# Side-chain replacements in a minibinder against a KTSC domain protein

The starting design is an 86-residue minibinder that rests two helices against a KTSC domain-containing protein from an unclassified Mesorhizobium.

Target sequence: MPSTAIRNTHYDPSTKILSVWFVPSGARYDYEEVEPETYAAFRAAFSKGQFFNEFVRDRYRFQLVEEGRPRATGF

Starting design: HPEEDEQEARDERLLSRLLALIEMLFARLKELQAALGPGDEELAREIARLMRMYKRAIRMFFKVLERIRAARKRKAAREAAKGQQQ

Folding the sequences together gives this model.
């Protein structure tokens, strides 16, 4: 499976929310109830995108918090 | 529910050990990958072996984590039921 491209992440241990910003759109998703141990394992991943696809995407509930930019006009 | 509490404690210790193993394998793999040059088949095989160990450790980590999450959910449900009894 190709890696998902992640721009950056932020984890708040008090709320257990892992925020992930995806490229190229910049869309932000907040993943809920992410254990600190899971975040530590995520930090020890060679490909954040592959780890995300294999272990995060379908395991945790999420909310789309910031819609990314639509594809640039040129159609 | 002392048996469930003991199992949860064992699982939490196991989770911590698996995380430490994951971090150690990650650091070792980074070192070896930085040293890898073209045609070094022996080092490439070592990297592949350690990568398999690393992936197994992550899979086991999530198996253990799911057991812990299930145990915590059962405990929370019992506490909610106790709060309803006068």
């Amino acid at each position: 499976m190709p890696s998902t491209a992640i721009r950056n992440t932020h984890y708040d241990p008090s709320t257990k929310i892992l925020s992930v910003w995806f490229v190229p759109s910049g869309a932000r998703y907040d993943y809920e109830e992410v254990e600190p141990e899971t975040y530590a394992a995520f930090r020890a991943a060679f490909s954040k995108g592959q780890f995300f696809n294999e272990f995060v995407r379908d395991r945790y509930r999420f909310q789309l918090v910031e819609e990314g930019r639509p594809r640039a006009t040129g159609f | 529910h002392p048996e469930e509490d003991e199992q949860e404690a064992r699982d939490e210790r196991l989770l911590s050990r698996l995380l430490a193993l994951i971090e150690m394998l990650f650091a070792r793999l980074k070192e070896l990958q930085a040293a890898l040059g073209p045609g070094d088949e022996e080092l490439a095989r070592e990297i592949a072996r350690l990568m398999r160990m690393y992936k197994r450790a992550i899979r086991m980590f999530f198996k253990v984590l799911e057991r812990i999450r299930a145990a915590r959910k059962r405990k929370a449900a019992r506490e909610a039921a106790k709060g309803q009894q006068q």

On binder helix 1, L15 and L19 lie against target E37, while F26, L29 and K30 gather around target F46, joined by M51 and Y54 from helix 2. Further along helix 2, I58, F61 and F62 cover a largely nonpolar target patch that includes T38, A41, F51 and F55. Binder L65, E66 and R69 meet a charged edge formed by target E35 and R59.

All structures and outcomes here are computed predictions, and none has been checked by experiment. Each mutant carries one replacement and is compared with the incumbent, the best design so far.

## 1. F61N

Replacing binder F61 with asparagine gives far lower predicted affinity. The phenylalanine on helix 2 lies across target E37, T38 and A41, and the mutant has no reliable placement on the target. A small polar amide probably cannot stand in for that broad nonpolar ring.

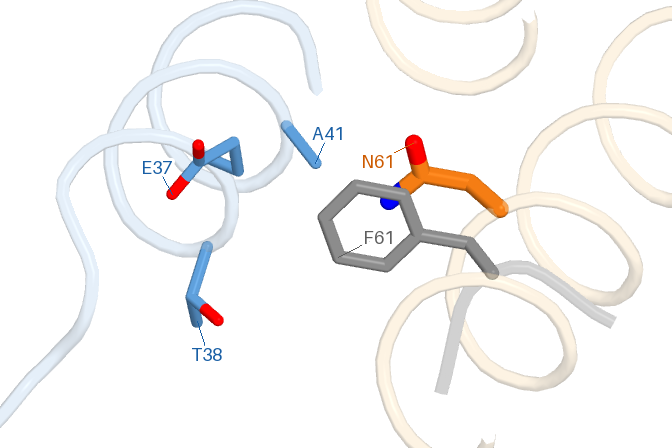
F61N beside target E37, T38 and A41, with the old side chain in gray, the new one in orange and target residues in blue. The close-ups each come from a single predicted structure, whose polar contacts are dashed; the text goes by what most predictions agree on, which may be fewer bonds.

## 2. R69T

With R69T on binder helix 2, predicted affinity is much lower. Arginine forms a salt bridge with target E35, although it also lies near the like charge of target R59. The mutant's pose is uncertain, but losing the bridge plausibly costs more than relieving the repulsion gains.

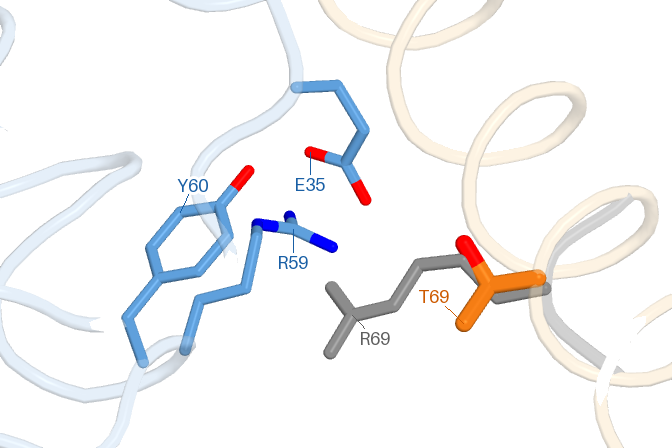
R69T laid onto the incumbent's pose, with target E35, R59 and Y60.

## 3. L19Q

L19Q, on binder helix 1, sharply lowers predicted affinity. Leucine nestles against target E37, A40 and A41, whereas the glutamine mutant cannot be placed with confidence. Alanine methyl groups offer an amide no hydrogen bonds, so polarity is probably unwelcome here.

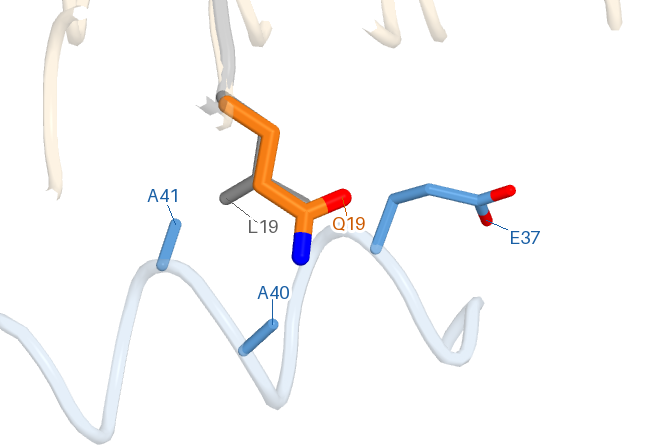
L19Q superimposed on the incumbent's pose, with target E37, A40 and A41.

## 4. E66D

Shortening binder E66 to aspartate makes predicted affinity far higher, and this mutant becomes the incumbent. Both acids form a salt bridge from helix 2 to target R59, so the contacts alone do not explain the gain. With one methylene fewer, aspartate may hold the charge in a better position or give up less freedom on pairing.

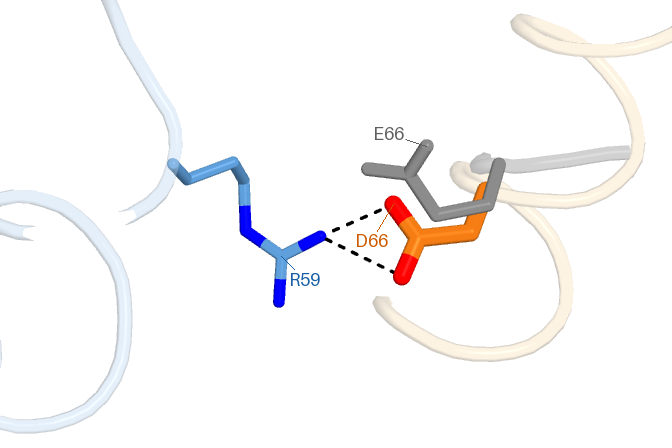
E66D beside target R59.

## 5. F26W

Predicted affinity is far lower for F26W, on binder helix 1. Either ring contacts target A44, A45 and F46, but the surroundings shift. Binder Q33 now meets target F46, binder Y54 hydrogen-bonds to that residue's backbone, and binder R59 reaches target F55. Meanwhile, binder L19 loses target E37. The larger indole may nudge the binder into a poorer overall fit despite the added contacts.

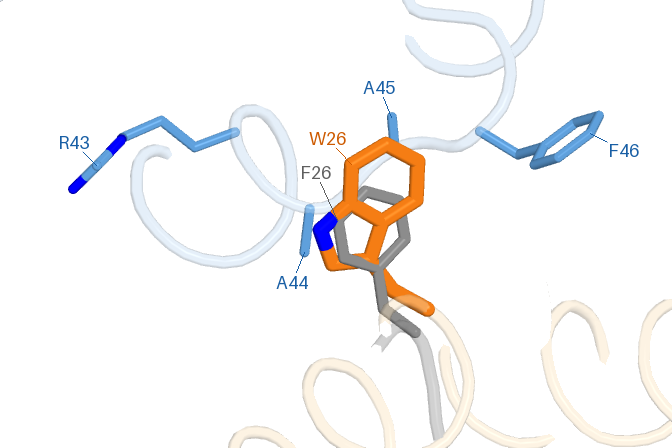
F26W with target R43, A44, A45 and F46.

## 6. D66M

Methionine in place of binder D66 leaves predicted affinity much lower. The new side chain still lies against target R59, but it is neutral and the salt bridge is gone. This suggests that position 66 contributes through its charge and that simple contact is not enough.

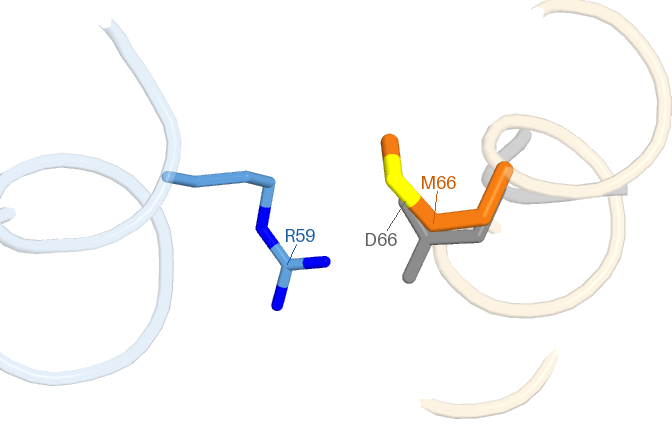
D66M next to target R59.

## 7. R69E

The charge reversal R69E brings a steep fall in predicted affinity. In the incumbent, binder R69 pairs with target E35 and hydrogen-bonds to the backbone of target R59. No dependable pose emerges for the mutant. Like threonine, glutamate cannot make that salt bridge, and it may also repel E35.

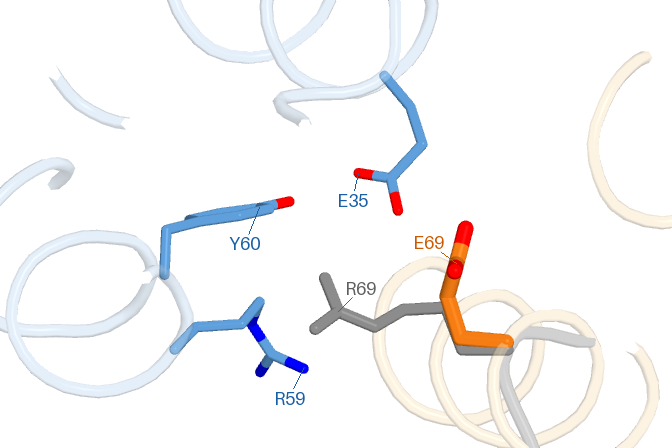
R69E overlaid on the incumbent's pose, with target E35, R59 and Y60.

## 8. L19Y

The L19Y mutant has far lower predicted affinity. Binder L19 fits against target E37, A40 and A41, and with tyrosine the arrangement of the complex becomes uncertain. The long, rigid ring and its hydroxyl may be too bulky and too polar for a spot so close to the target helix.

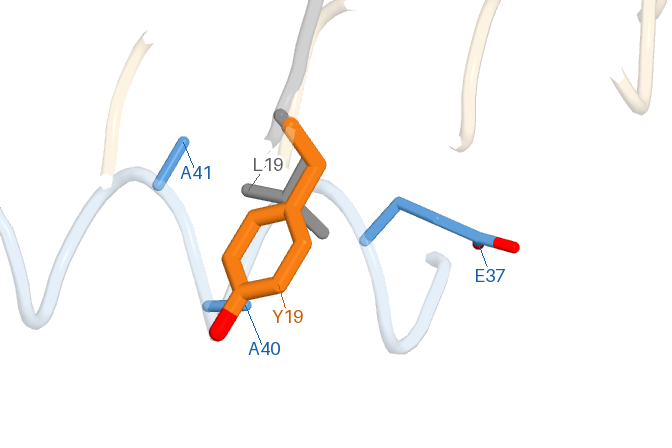
L19Y facing target E37, A40 and A41.

## 9. I58H

Putting histidine at binder I58, on helix 2, lowers predicted affinity greatly. In the incumbent, isoleucine contacts target F55, while histidine reaches target F51 as well. The wider contact does not help, probably because it buries polar ring nitrogens against phenylalanines that are poor hydrogen-bond partners.

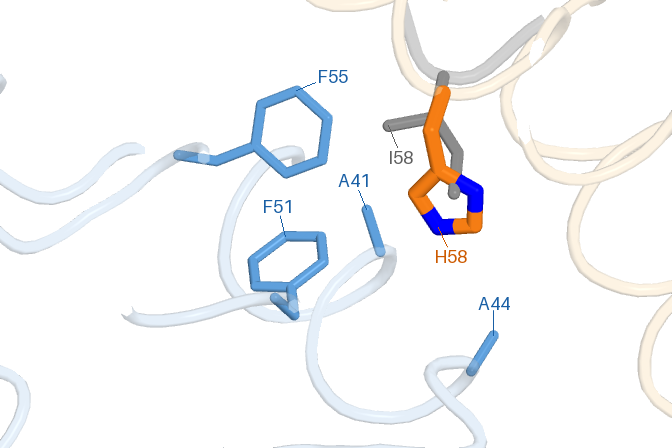
I58H among target A41, A44, F51 and F55.

## 10. L65V

Predicted affinity is higher with L65V, which joins D66 in a new incumbent. Leucine on binder helix 2 presses against target E35, whereas valine only grazes target E35, T38, R59 and Y60. Binder R69 gains contact with target Y60, and binder R72 comes near the like charge of target K16. The smaller side chain may let this end of the helix settle more favorably.

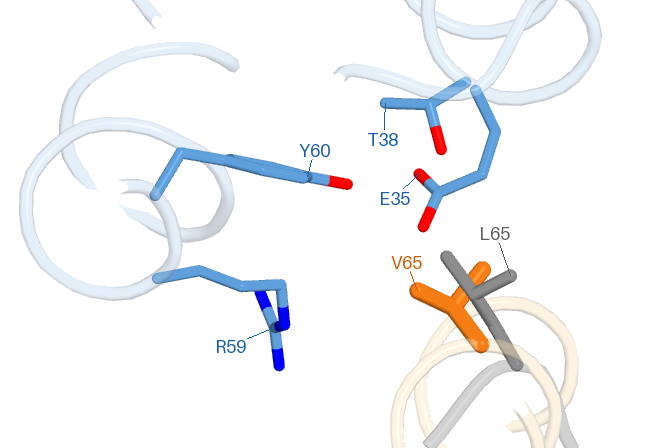
L65V with target E35, T38, R59 and Y60.

## 11. E23Y

E23Y, on binder helix 1, leaves predicted affinity about the same and is not carried forward. Glutamate hardly reaches target A40 and A44. Tyrosine rests on both and hydrogen-bonds to the backbone of A40, so the contacts give no clear reason for the lack of gain.

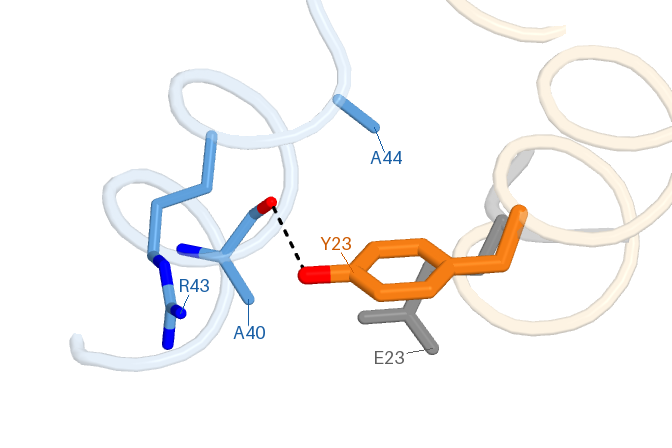
E23Y near target A40, R43 and A44.

## 12. F26H

Exchanging binder F26 for histidine gives lower predicted affinity. Histidine keeps contact with target A44 and F46 and adds a hydrogen bond to the A44 backbone, but it loses target A45. The new bond apparently does not make up for a smaller, more polar ring on this nonpolar surface.

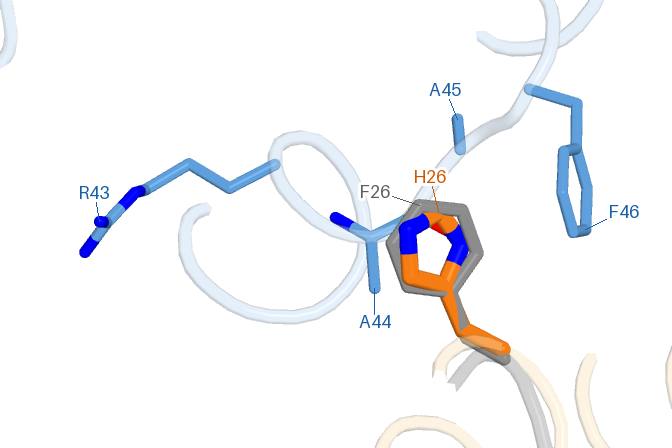
F26H beside target R43, A44, A45 and F46.

## 13. Q33K

Predicted affinity is essentially unchanged by Q33K on binder helix 1, so the incumbent stays. Glutamine just brushes target F46, while lysine lies against it. Other binder residues already surround that ring, which may leave little to gain.

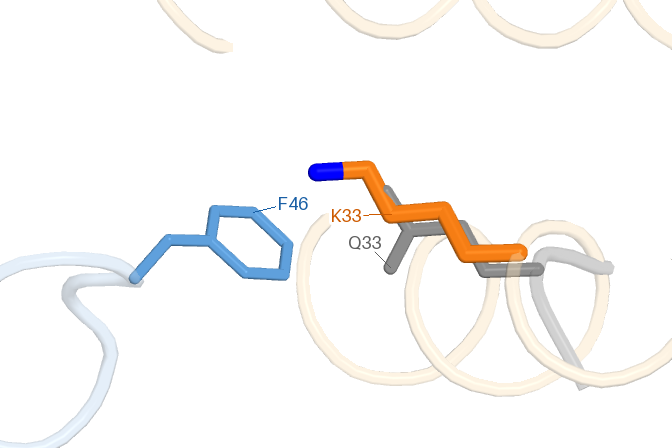
Q33K next to target F46.

## 14. L15A

Trimming binder L15 to alanine makes predicted affinity far lower. Leucine extends from helix 1 to target E37, and without it the binder has no well-defined position. A methyl group is probably too short to cover the nonpolar stem of the glutamate, a useful packing surface even on a charged residue.

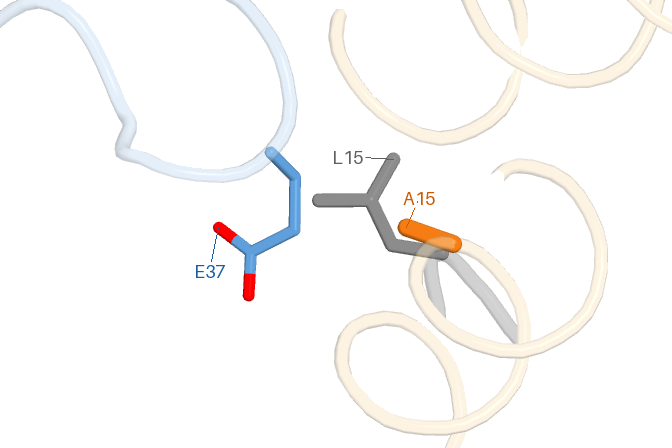
L15A beside target E37.

## 15. F61P

Proline at binder F61 results in much lower predicted affinity. The replacement removes the ring that covers target E37, T38 and A41, and the modelled complex is unreliable. As with asparagine, lost packing is a likely cause. Proline also lacks a backbone amide hydrogen and may distort helix 2.

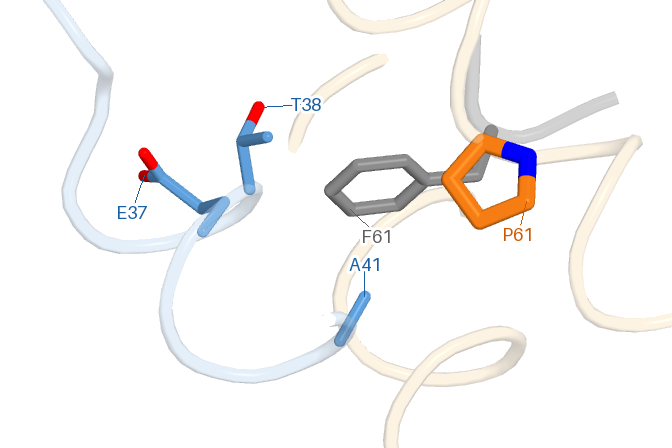
F61P with target E37, T38 and A41.

## 16. F26Y

The F26Y mutant roughly matches the incumbent in predicted affinity, and the binder keeps F26. Tyrosine holds on to target A44 and F46 but not A45. Histidine also loses A45 and fares worse, which suggests that a phenyl-sized ring matters more than that particular contact.

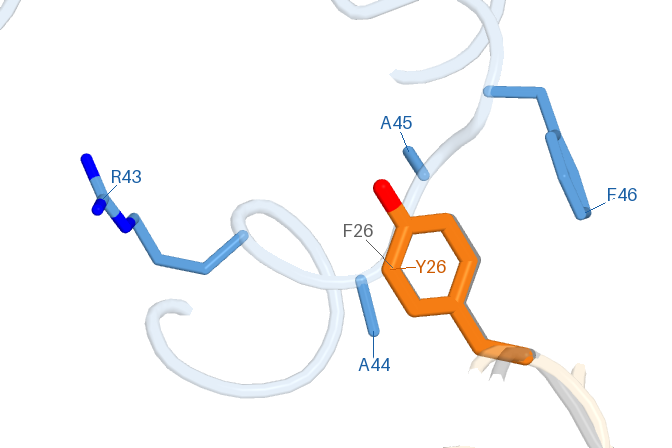
F26Y facing target R43, A44, A45 and F46.

## 17. Q33L

Leucine in place of binder Q33 makes little difference to predicted affinity and is not retained. It turns a glancing contact with target F46 into a fuller one, just as lysine does. Polar, charged and nonpolar side chains fare alike, so this position appears peripheral.

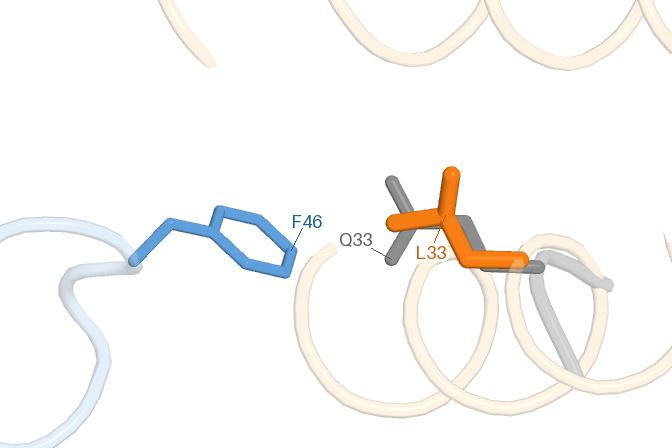
Q33L near target F46.

## 18. L19H

With L19H, predicted affinity drops far below the incumbent's. Binder L19 sits against target E37, A40 and A41, but the mutant's contacts cannot be assigned with confidence. Histidine, glutamine and tyrosine all bring polar groups and a different shape, so the site seems to need compact aliphatic packing.

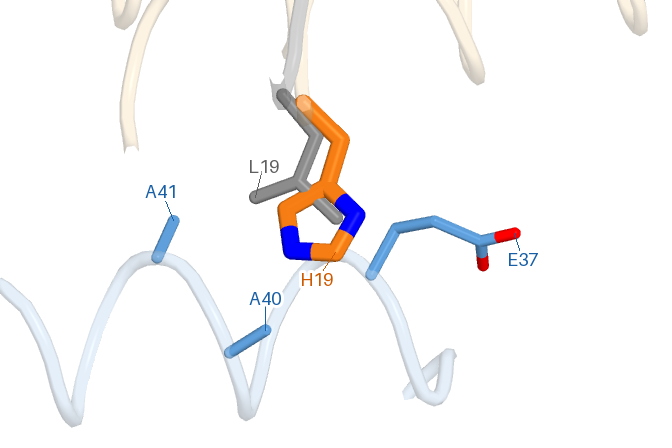
L19H with target E37, A40 and A41.

## 19. F26D

Replacing binder F26 with aspartate lowers predicted affinity. Aspartate touches target A45 and F46 and hydrogen-bonds to the F46 backbone, but gives up target A44. Binder K30 takes over from binder Y54 in bonding to the A44 backbone, binder K55 forms a salt bridge with target E54, and binder V65 meets target E35. However, binder F61 loses target A41 and binder F62 loses target F51. The new polar contacts seem a poor trade for aromatic packing.

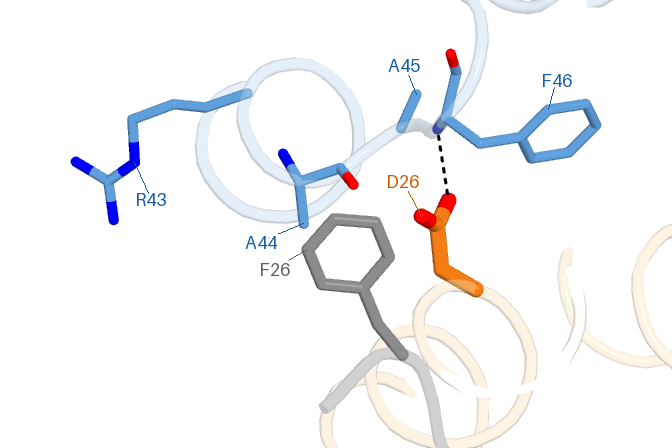
F26D beside target R43, A44, A45 and F46.

## The final design and what the target wants

The best design in the series carries E66D and L65V. Its predicted affinity is far higher than that of the start, and its interface is modelled with confidence.

Final design: HPEEDEQEARDERLLSRLLALIEMLFARLKELQAALGPGDEELAREIARLMRMYKRAIRMFFKVVDRIRAARKRKAAREAAKGQQQ

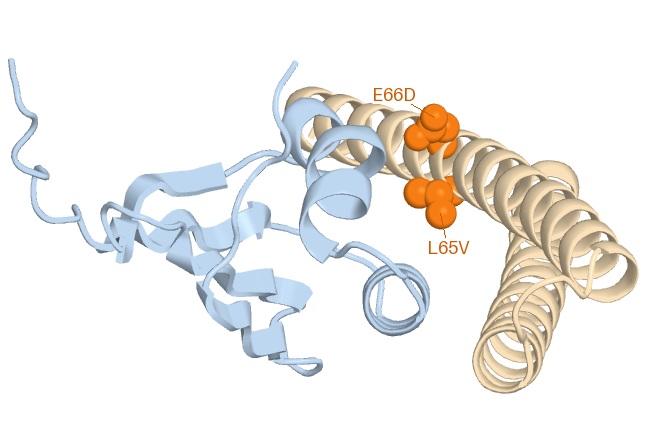
The whole final complex, with the target in pale blue, the binder in pale orange and the side chains from E66D and L65V as orange spheres.

The predictions favor closely fitted nonpolar side chains across most of the interface. Against the target stretch from E37 to A41, the binder does best with leucines at 15 and 19 and phenylalanine at 61. Isoleucine at binder position 58 suits target F55, and phenylalanine or tyrosine at 26 suits target A44 and F46. Binder L29, K30, M51 and Y54 also surround target F46, and binder F62 spans target T38, F51, F55 and R59, although no mutant tests these positions.

At the charged edge, the predictions favor a binder with aspartate at 66 for target R59, arginine at 69 for target E35, and valine over leucine at 65. They argue against removing either salt bridge, placing polar side chains at 19, 58 or 61, shortening L15, putting proline at 61, or using tryptophan, histidine or aspartate at 26. Binder positions 23 and 33 tolerate the replacements tried, but their extra contacts bring no clear gain in predicted affinity.